Researcher: The target is a DUF493 domain-containing protein from Desulfovibrionaceae, possibly a single domain of it: MDESINKFKRVLEEHHEWPCEYTFKFIVPSKSLDELKSLLEGIAHSEKDSKTGKYTSVTATVTADCSDFILNFYQKAATIEGLISL

The starting design is a 92-residue minibinder: SNHGPALLNLKDAQGRRGSALAEFDEEKDTAELVLTYEENGKKVQKDITISLEDVEKFSDKIIEKYAKKYNVPIDIMRQLIEAVYLIRYVFQ

In silico complex, binder last:
Amino acid sequence: MDESINKFKRVLEEHHEWPCEYTFKFIVPSKSLDELKSLLEGIAHSEKDSKTGKYTSVTATVTADCSDFILNFYQKAATIEGLISL
Amino acid sequence: SNHGPALLNLKDAQGRRGSALAEFDEEKDTAELVLTYEENGKKVQKDITISLEDVEKFSDKIIEKYAKKYNVPIDIMRQLIEAVYLIRYVFQ
């Protein structure tokens, strides 16, 4: 776990200058959308529902001041049951 | 964003968490997954290849086939195949 997180952090630092615009894309069960939107409070985002309405895709773009901001956001999002991070 | 493979968050029938990284191989028409979960107090990691034709069918028989092939709990395999289906065929 720590090794995977540290590797991801190094990749982020190698591919970005800070601050940078970073785009998150998530897929969530629609019942969990409000939980995700609470995490995205103050962040512009767009939503696309699945044909059946069971799942929602959410795309959010932020200005990230550092790699830890991105990592912390993924960690908070991962607590949402059924969430896929793209 | 443009950082590569999809990260899937998983929970087994007993509520234990796991994760998977998924990416697509367009030449082989497969989903390539690295699954990590805890079994009997130890980490298990499995490299799983699923044909996208099989993902598109997304049936109990397909799920059982891959769960048996990789010796992965069936509820974990169902979550993996469903996630790949959503990424590839629902939300692209």

How does it sit?

Modeller: All structures and binding effects here are computed, not measured. The binder's first strand pairs with the target's C-terminal strand, with a backbone hydrogen bond between binder L7 and target S85. Its third helix lies across target I27, Y55 and I84, and its N-terminal loop reaches target F8 and Y74.

Researcher: Is the first step, E82R+A83Q, worse at binding the target than the start?

Modeller: No, it is predicted to be equivalent, so the start remains the working design. In the binder's third helix, R82 loses glutamate's hydrogen bond to target Y55 and only grazes the ring, while Q83 rests against target I84 as alanine does.

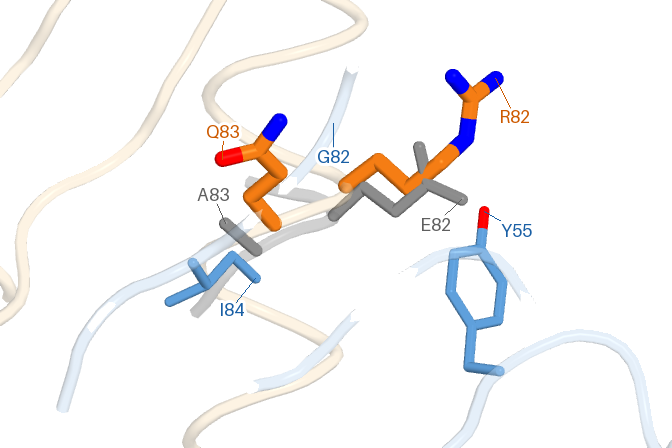
E82R+A83Q near target Y55, G82 and I84, with old side chains gray, new ones orange and target residues blue. Only one of the repeated predictions is pictured each time, with dashes for its possible hydrogen bonds; the text follows the consensus of the predictions, so the two can differ.

Researcher: Evaluate the effect of H3Y on affinity.

Modeller: Predicted affinity increases, and H3Y enters the working design. In the binder's N-terminal loop, histidine contacts target F8 and Y74, hydrogen bonding to Y74 and the target L86 backbone. Tyrosine instead lies against target V11, L12, H15 and H16 and hydrogen bonds to H16. That partly nonpolar patch plausibly suits a ring with a polar tip. Binder S1 takes over the contacts with target F8 and L86.

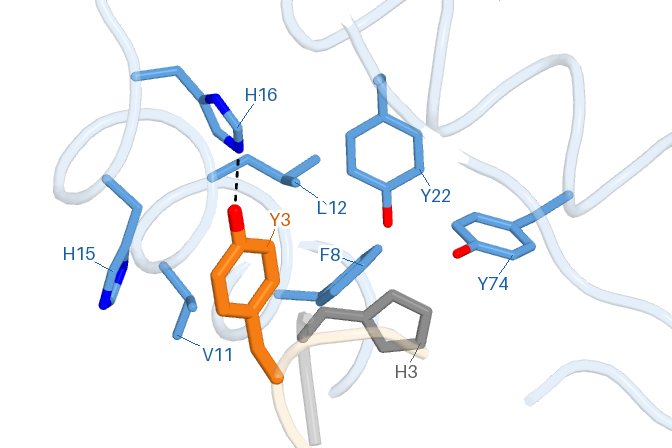
H3Y with target F8, V11, L12, H15, H16 and Y74.

Researcher: What's L8K likely to do to binding?

Modeller: Likely diminish it greatly, so leucine stays. On the binder's first strand, L8 sits against target I84. The lysine variant has no reliable bound arrangement, possibly because it brings a charge into a hydrophobic contact.

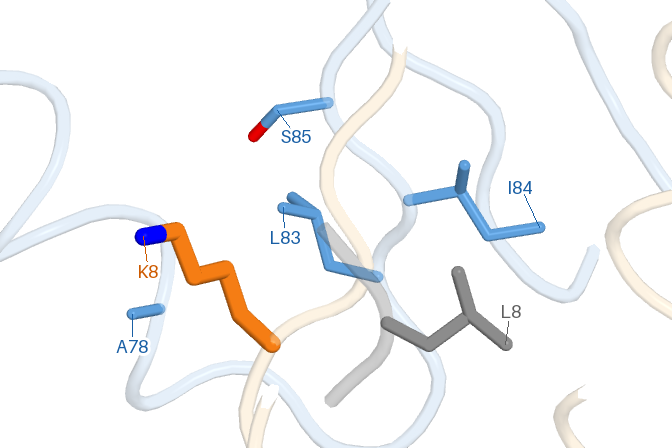
L8K beside target A78, L83, I84 and S85.

Researcher: Is Q45E+S51K worse at binding than the working design?

Modeller: Yes, it is predicted to be worse, and is dropped. Both positions are on the binder's fourth strand, without lasting target contact before or after. Elsewhere, binder Y3 gains contact with target F8, and binder K11 with target E81. The contacts don't explain the decline.

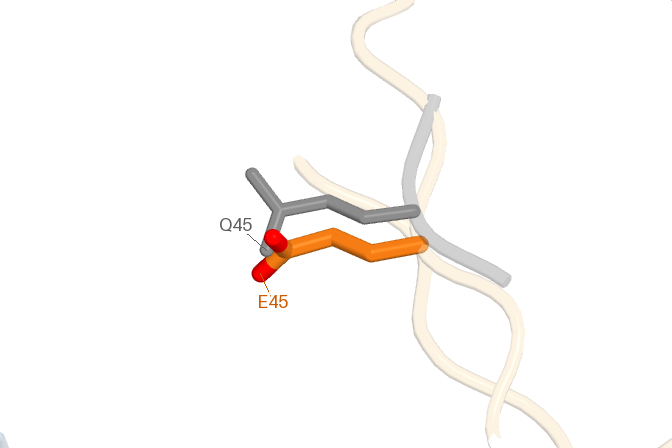
Q45E, with no target residue close enough to draw.

Researcher: Does Y3S bind the target less well than the working design?

Modeller: Yes, it is expected to bind less well, so tyrosine stays. Serine keeps none of the ring's contacts with target V11, L12, H15 and H16. Binder S1 also lets go of target F8 and L86, and binder N2 of target T23, suggesting that the ring anchors the whole loop.

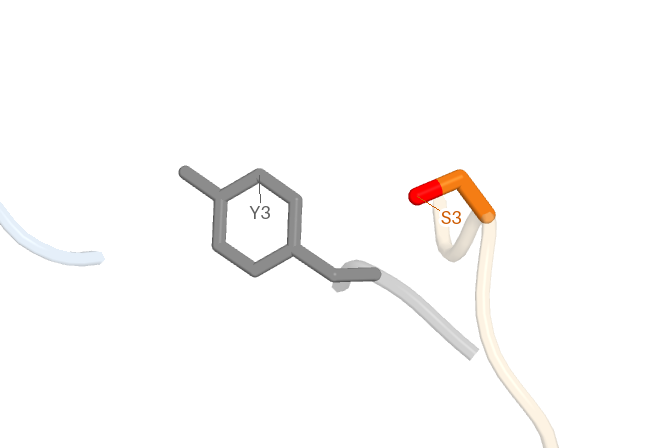
Y3S, with the old binder laid onto the new pose and no target residue near enough to draw.

Researcher: How does F91Y affect affinity?

Modeller: Computed affinity decreases sharply, and phenylalanine is retained. At the end of the binder's third helix, F91 nestles among target I27, D49, S50, Y55, T56 and S57. With tyrosine, the binder cannot be placed with confidence. The pocket may lack room or a partner for the added hydroxyl.

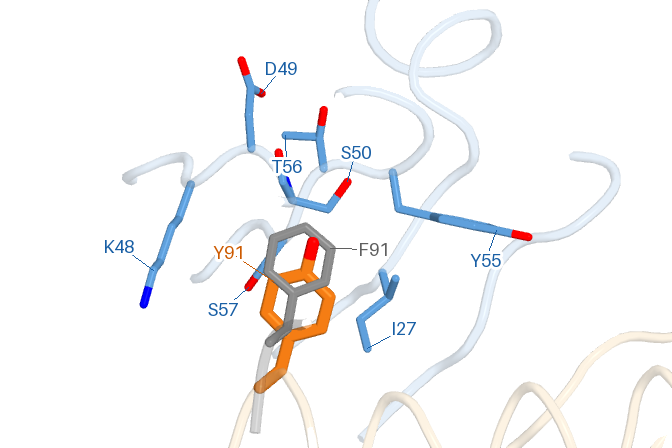
F91Y among target I27, D49, S50, Y55 and S57.

Researcher: What's N9V+R88Y likely to do to binding?

Modeller: Likely nothing, so neither is kept. On the binder's first strand, valine loses asparagine's hydrogen bond to the target A78 backbone, but touches target A78 and L83 and preserves backbone pairing with L83. Packing may offset the lost bond. Binder position 88, in the third helix, has no stable target contact either way, and binder V90 loses its packing against target S50.

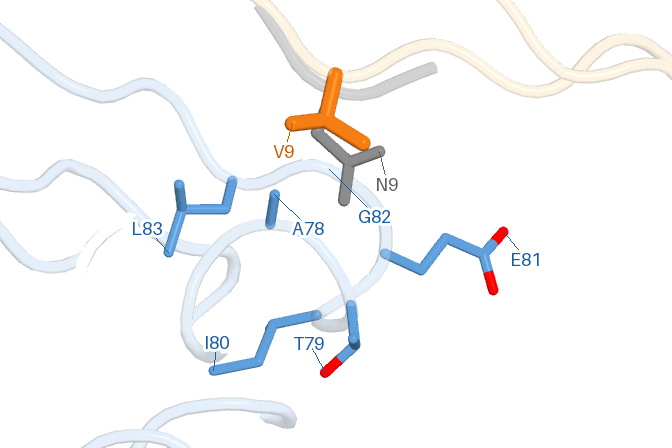
N9V alongside target residues A78 through L83.

Researcher: Is N2D+F91W worse at binding than the working design?

Modeller: Yes, far worse in the prediction, and it is set aside. Beforehand, binder N2 in the loop hydrogen bonds to the target T23 backbone and binder F91 fills its pocket; afterwards no dependable complex emerges. Tryptophan may be too bulky, though this step cannot separate the substitutions.

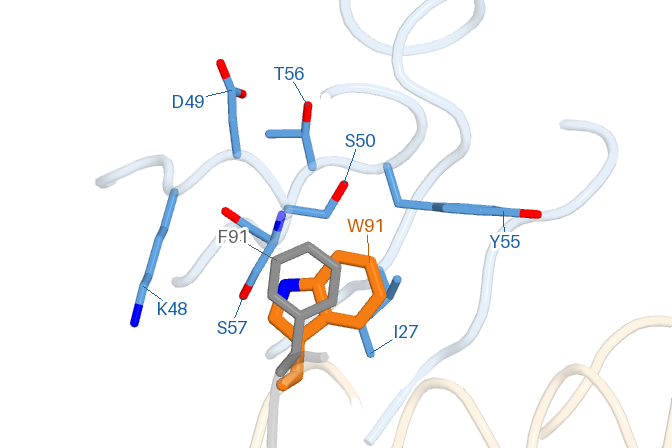
F91W among target I27, K48, S50, Y55 and S57.

Researcher: Is E82R alone worse at binding the target?

Modeller: No, it is modelled as equivalent, and glutamate stays. Arginine gives up the hydrogen bond and close packing with target Y55, and binder S1 loses its backbone bond to target L86. The bond to Y55 therefore seems dispensable.

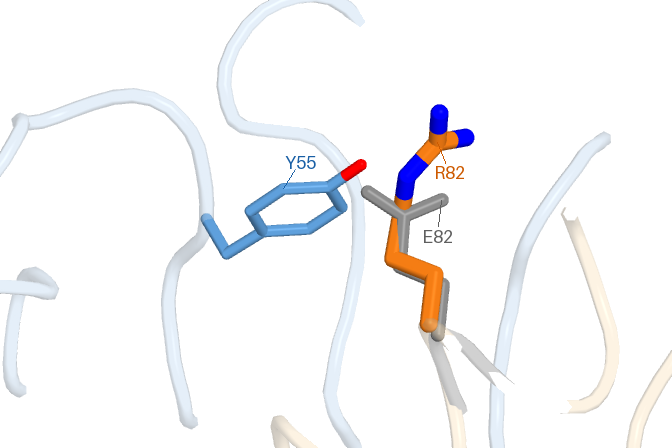
E82R next to target Y55.

Researcher: Evaluate the effect of F91V on affinity.

Modeller: Predicted affinity falls steeply, so F91 remains. The binder's placement becomes uncertain, and valine is probably too short to fill the pocket between target I27 and Y55. Together with tyrosine and tryptophan, this suggests a close fit for a plain phenyl ring.

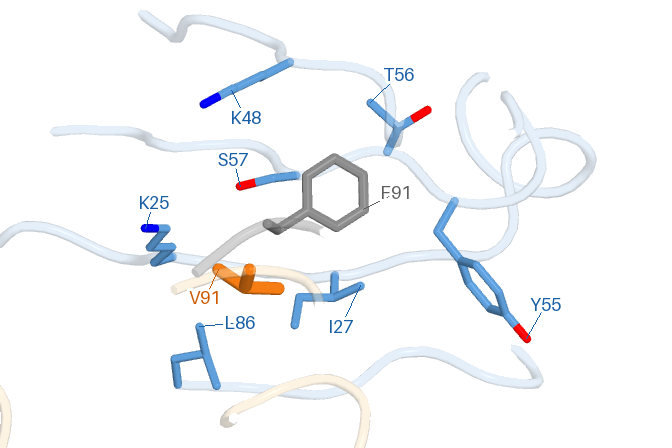
F91V with target K25, I27, K48, Y55 and S57.

Researcher: What's N2I likely to do to binding?

Modeller: Probably nothing, and it isn't carried forward. Isoleucine in the binder's loop forfeits the hydrogen bond to the target T23 backbone and just brushes target L86. New contacts of binder Y3 with target F8 and binder K11 with target E81 may compensate.

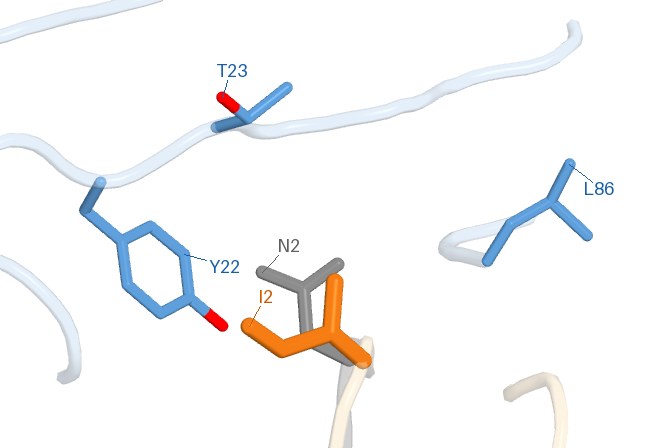
N2I near target Y22, T23 and L86.

Researcher: Is E82V+V90L worse at binding than the working design?

Modeller: Yes, predicted binding is much worse, and both are discarded. In the binder's third helix, E82 engages target Y55 and V90 touches target S50. The variant has no trustworthy pose to explain the loss. Since arginine is tolerated at 82, losing that hydrogen bond alone is an unlikely cause.

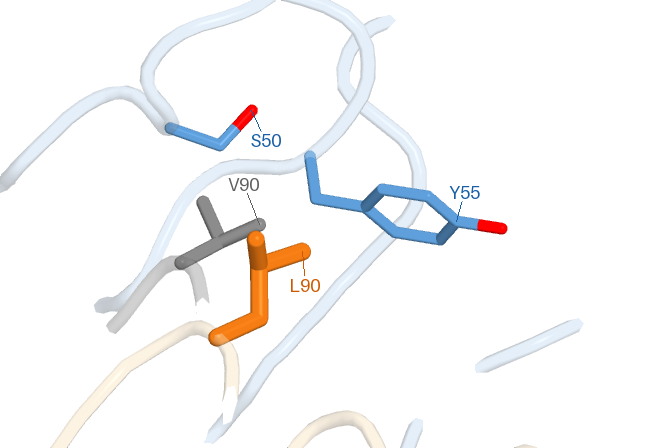
V90L beside target S50 and Y55.

Researcher: Is L7Y+N9S worse at binding the target?

Modeller: No, it is predicted to be better, and both join the working design. These first-strand binder positions keep their backbone pairing with target S85 and L83. Tyrosine adds packing against target A78. Serine gives up asparagine's packing there but keeps a bond to the A78 backbone, adds another to the target I80 backbone and touches L83. Binder K11 also gains a salt bridge with target E81, and binder R17 a bond to the target T79 backbone. A small hydroxyl may suit this loop's exposed backbone, but neither substitution can be credited alone.

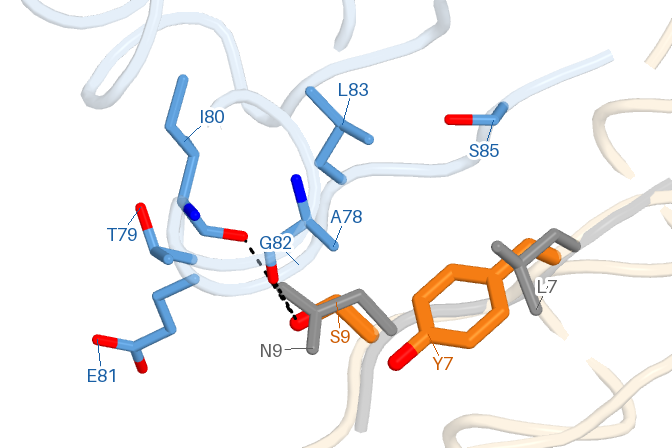
L7Y+N9S with target A78, I80, L83 and S85.

Researcher: What effect does R17H+A83E have on affinity?

Modeller: Modelled affinity decreases greatly, so the working design stands. On the binder's second strand, histidine loses arginine's bond to target T79 and scarcely reaches target A78. In the third helix, glutamate still meets target I84. Neutral glutamine is tolerated there alongside E82R, so charge against a hydrophobic residue is a plausible cause, though not an isolated one.

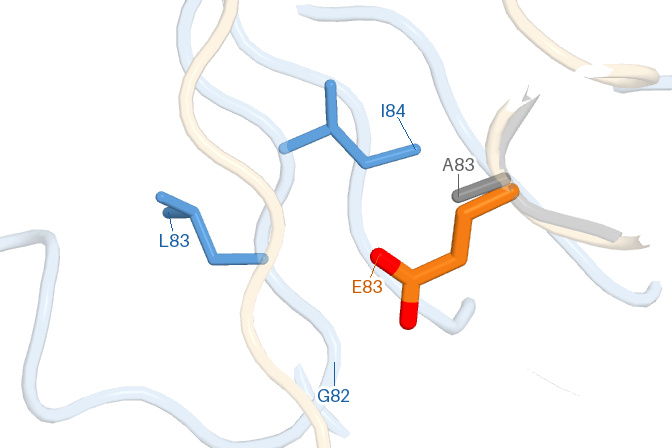
A83E near target G82, L83 and I84.

Researcher: What's R17N+V90E likely to do to binding?

Modeller: Likely enhance it, and both are kept. Binder N17 loses the bond to target T79 and makes no lasting contact. At binder position 90, valine only skims target S50, whereas glutamate lies against target S50 and K51 and hydrogen bonds to the K51 backbone. Its length and polarity may suit that loop, although the substitutions aren't separated. Binder L86 gains contact with target I27 and binder F91 with target K48, while the salt bridge to target E81 is lost.

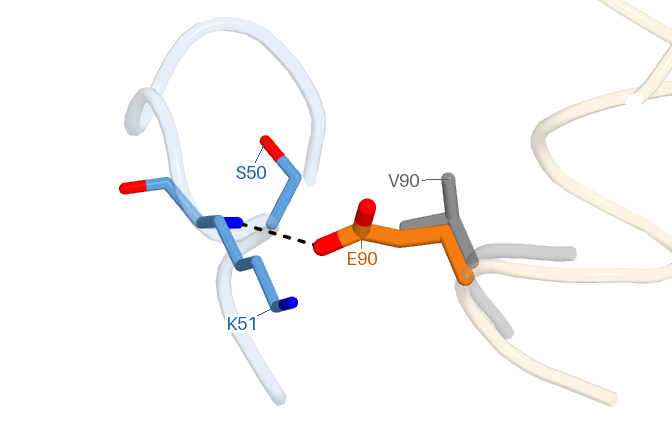
V90E beside target S50 and K51.

Researcher: Is Y3F+L86D worse at binding than the working design?

Modeller: Yes, it is expected to be far worse, and neither is adopted. No convincing bound structure remains. Phenylalanine lacks the hydroxyl with which binder Y3 can bond to target H16, and aspartate puts a charge where binder L86, in the third helix, covers target I27 and Y55. Either could contribute.

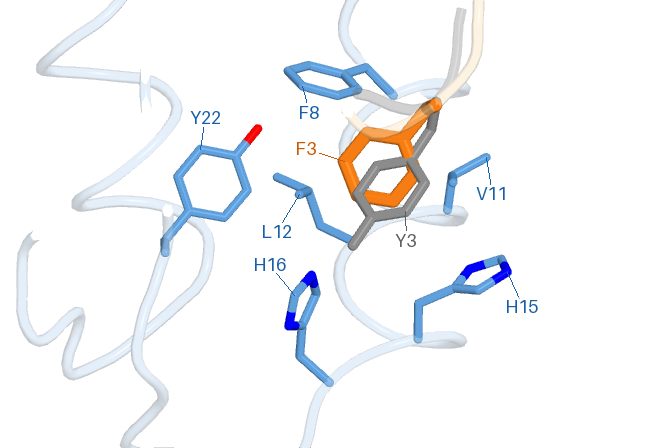
Y3F with target F8, V11, L12, H15 and H16.

Researcher: Which design is best overall?

Modeller: The one carrying H3Y+L7Y+N9S+R17N+V90E. It is predicted to bind far better than the start, with a confidently modelled interface: SNYGPAYLSLKDAQGRNGSALAEFDEEKDTAELVLTYEENGKKVQKDITISLEDVEKFSDKIIEKYAKKYNVPIDIMRQLIEAVYLIRYEFQ

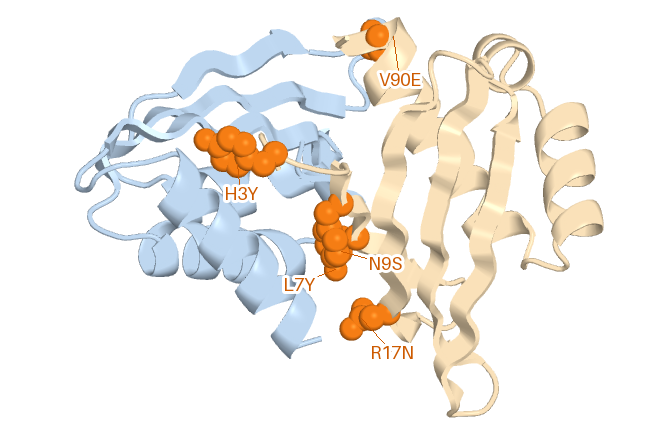
The whole final complex, with the target pale blue, the binder pale orange and side chains that differ from the start as orange spheres.

Researcher: What does this target want from a binder?

Modeller: The predictions favor tyrosine at binder position 3, against target V11, L12, H15 and H16. Along the binder's first strand, they favor backbone pairing with target L83 and S85, leucine at 8 against target I84, and tyrosine at 7 together with serine at 9 near target A78.

In the binder's third helix, they favor phenylalanine at 91, with nonpolar A83, L86 and I87 covering target I84, I27 and Y55. Glutamate at 90, tried only alongside R17N, appears to suit the target's S50 and K51 loop. Binder positions 2 and 82 allow some variation.

The predictions argue against serine at binder position 3, lysine at 8, and tyrosine, tryptophan or valine at 91. From paired substitutions only, they also disfavor acidic residues at 83 or 86, E82V+V90L and Q45E+S51K.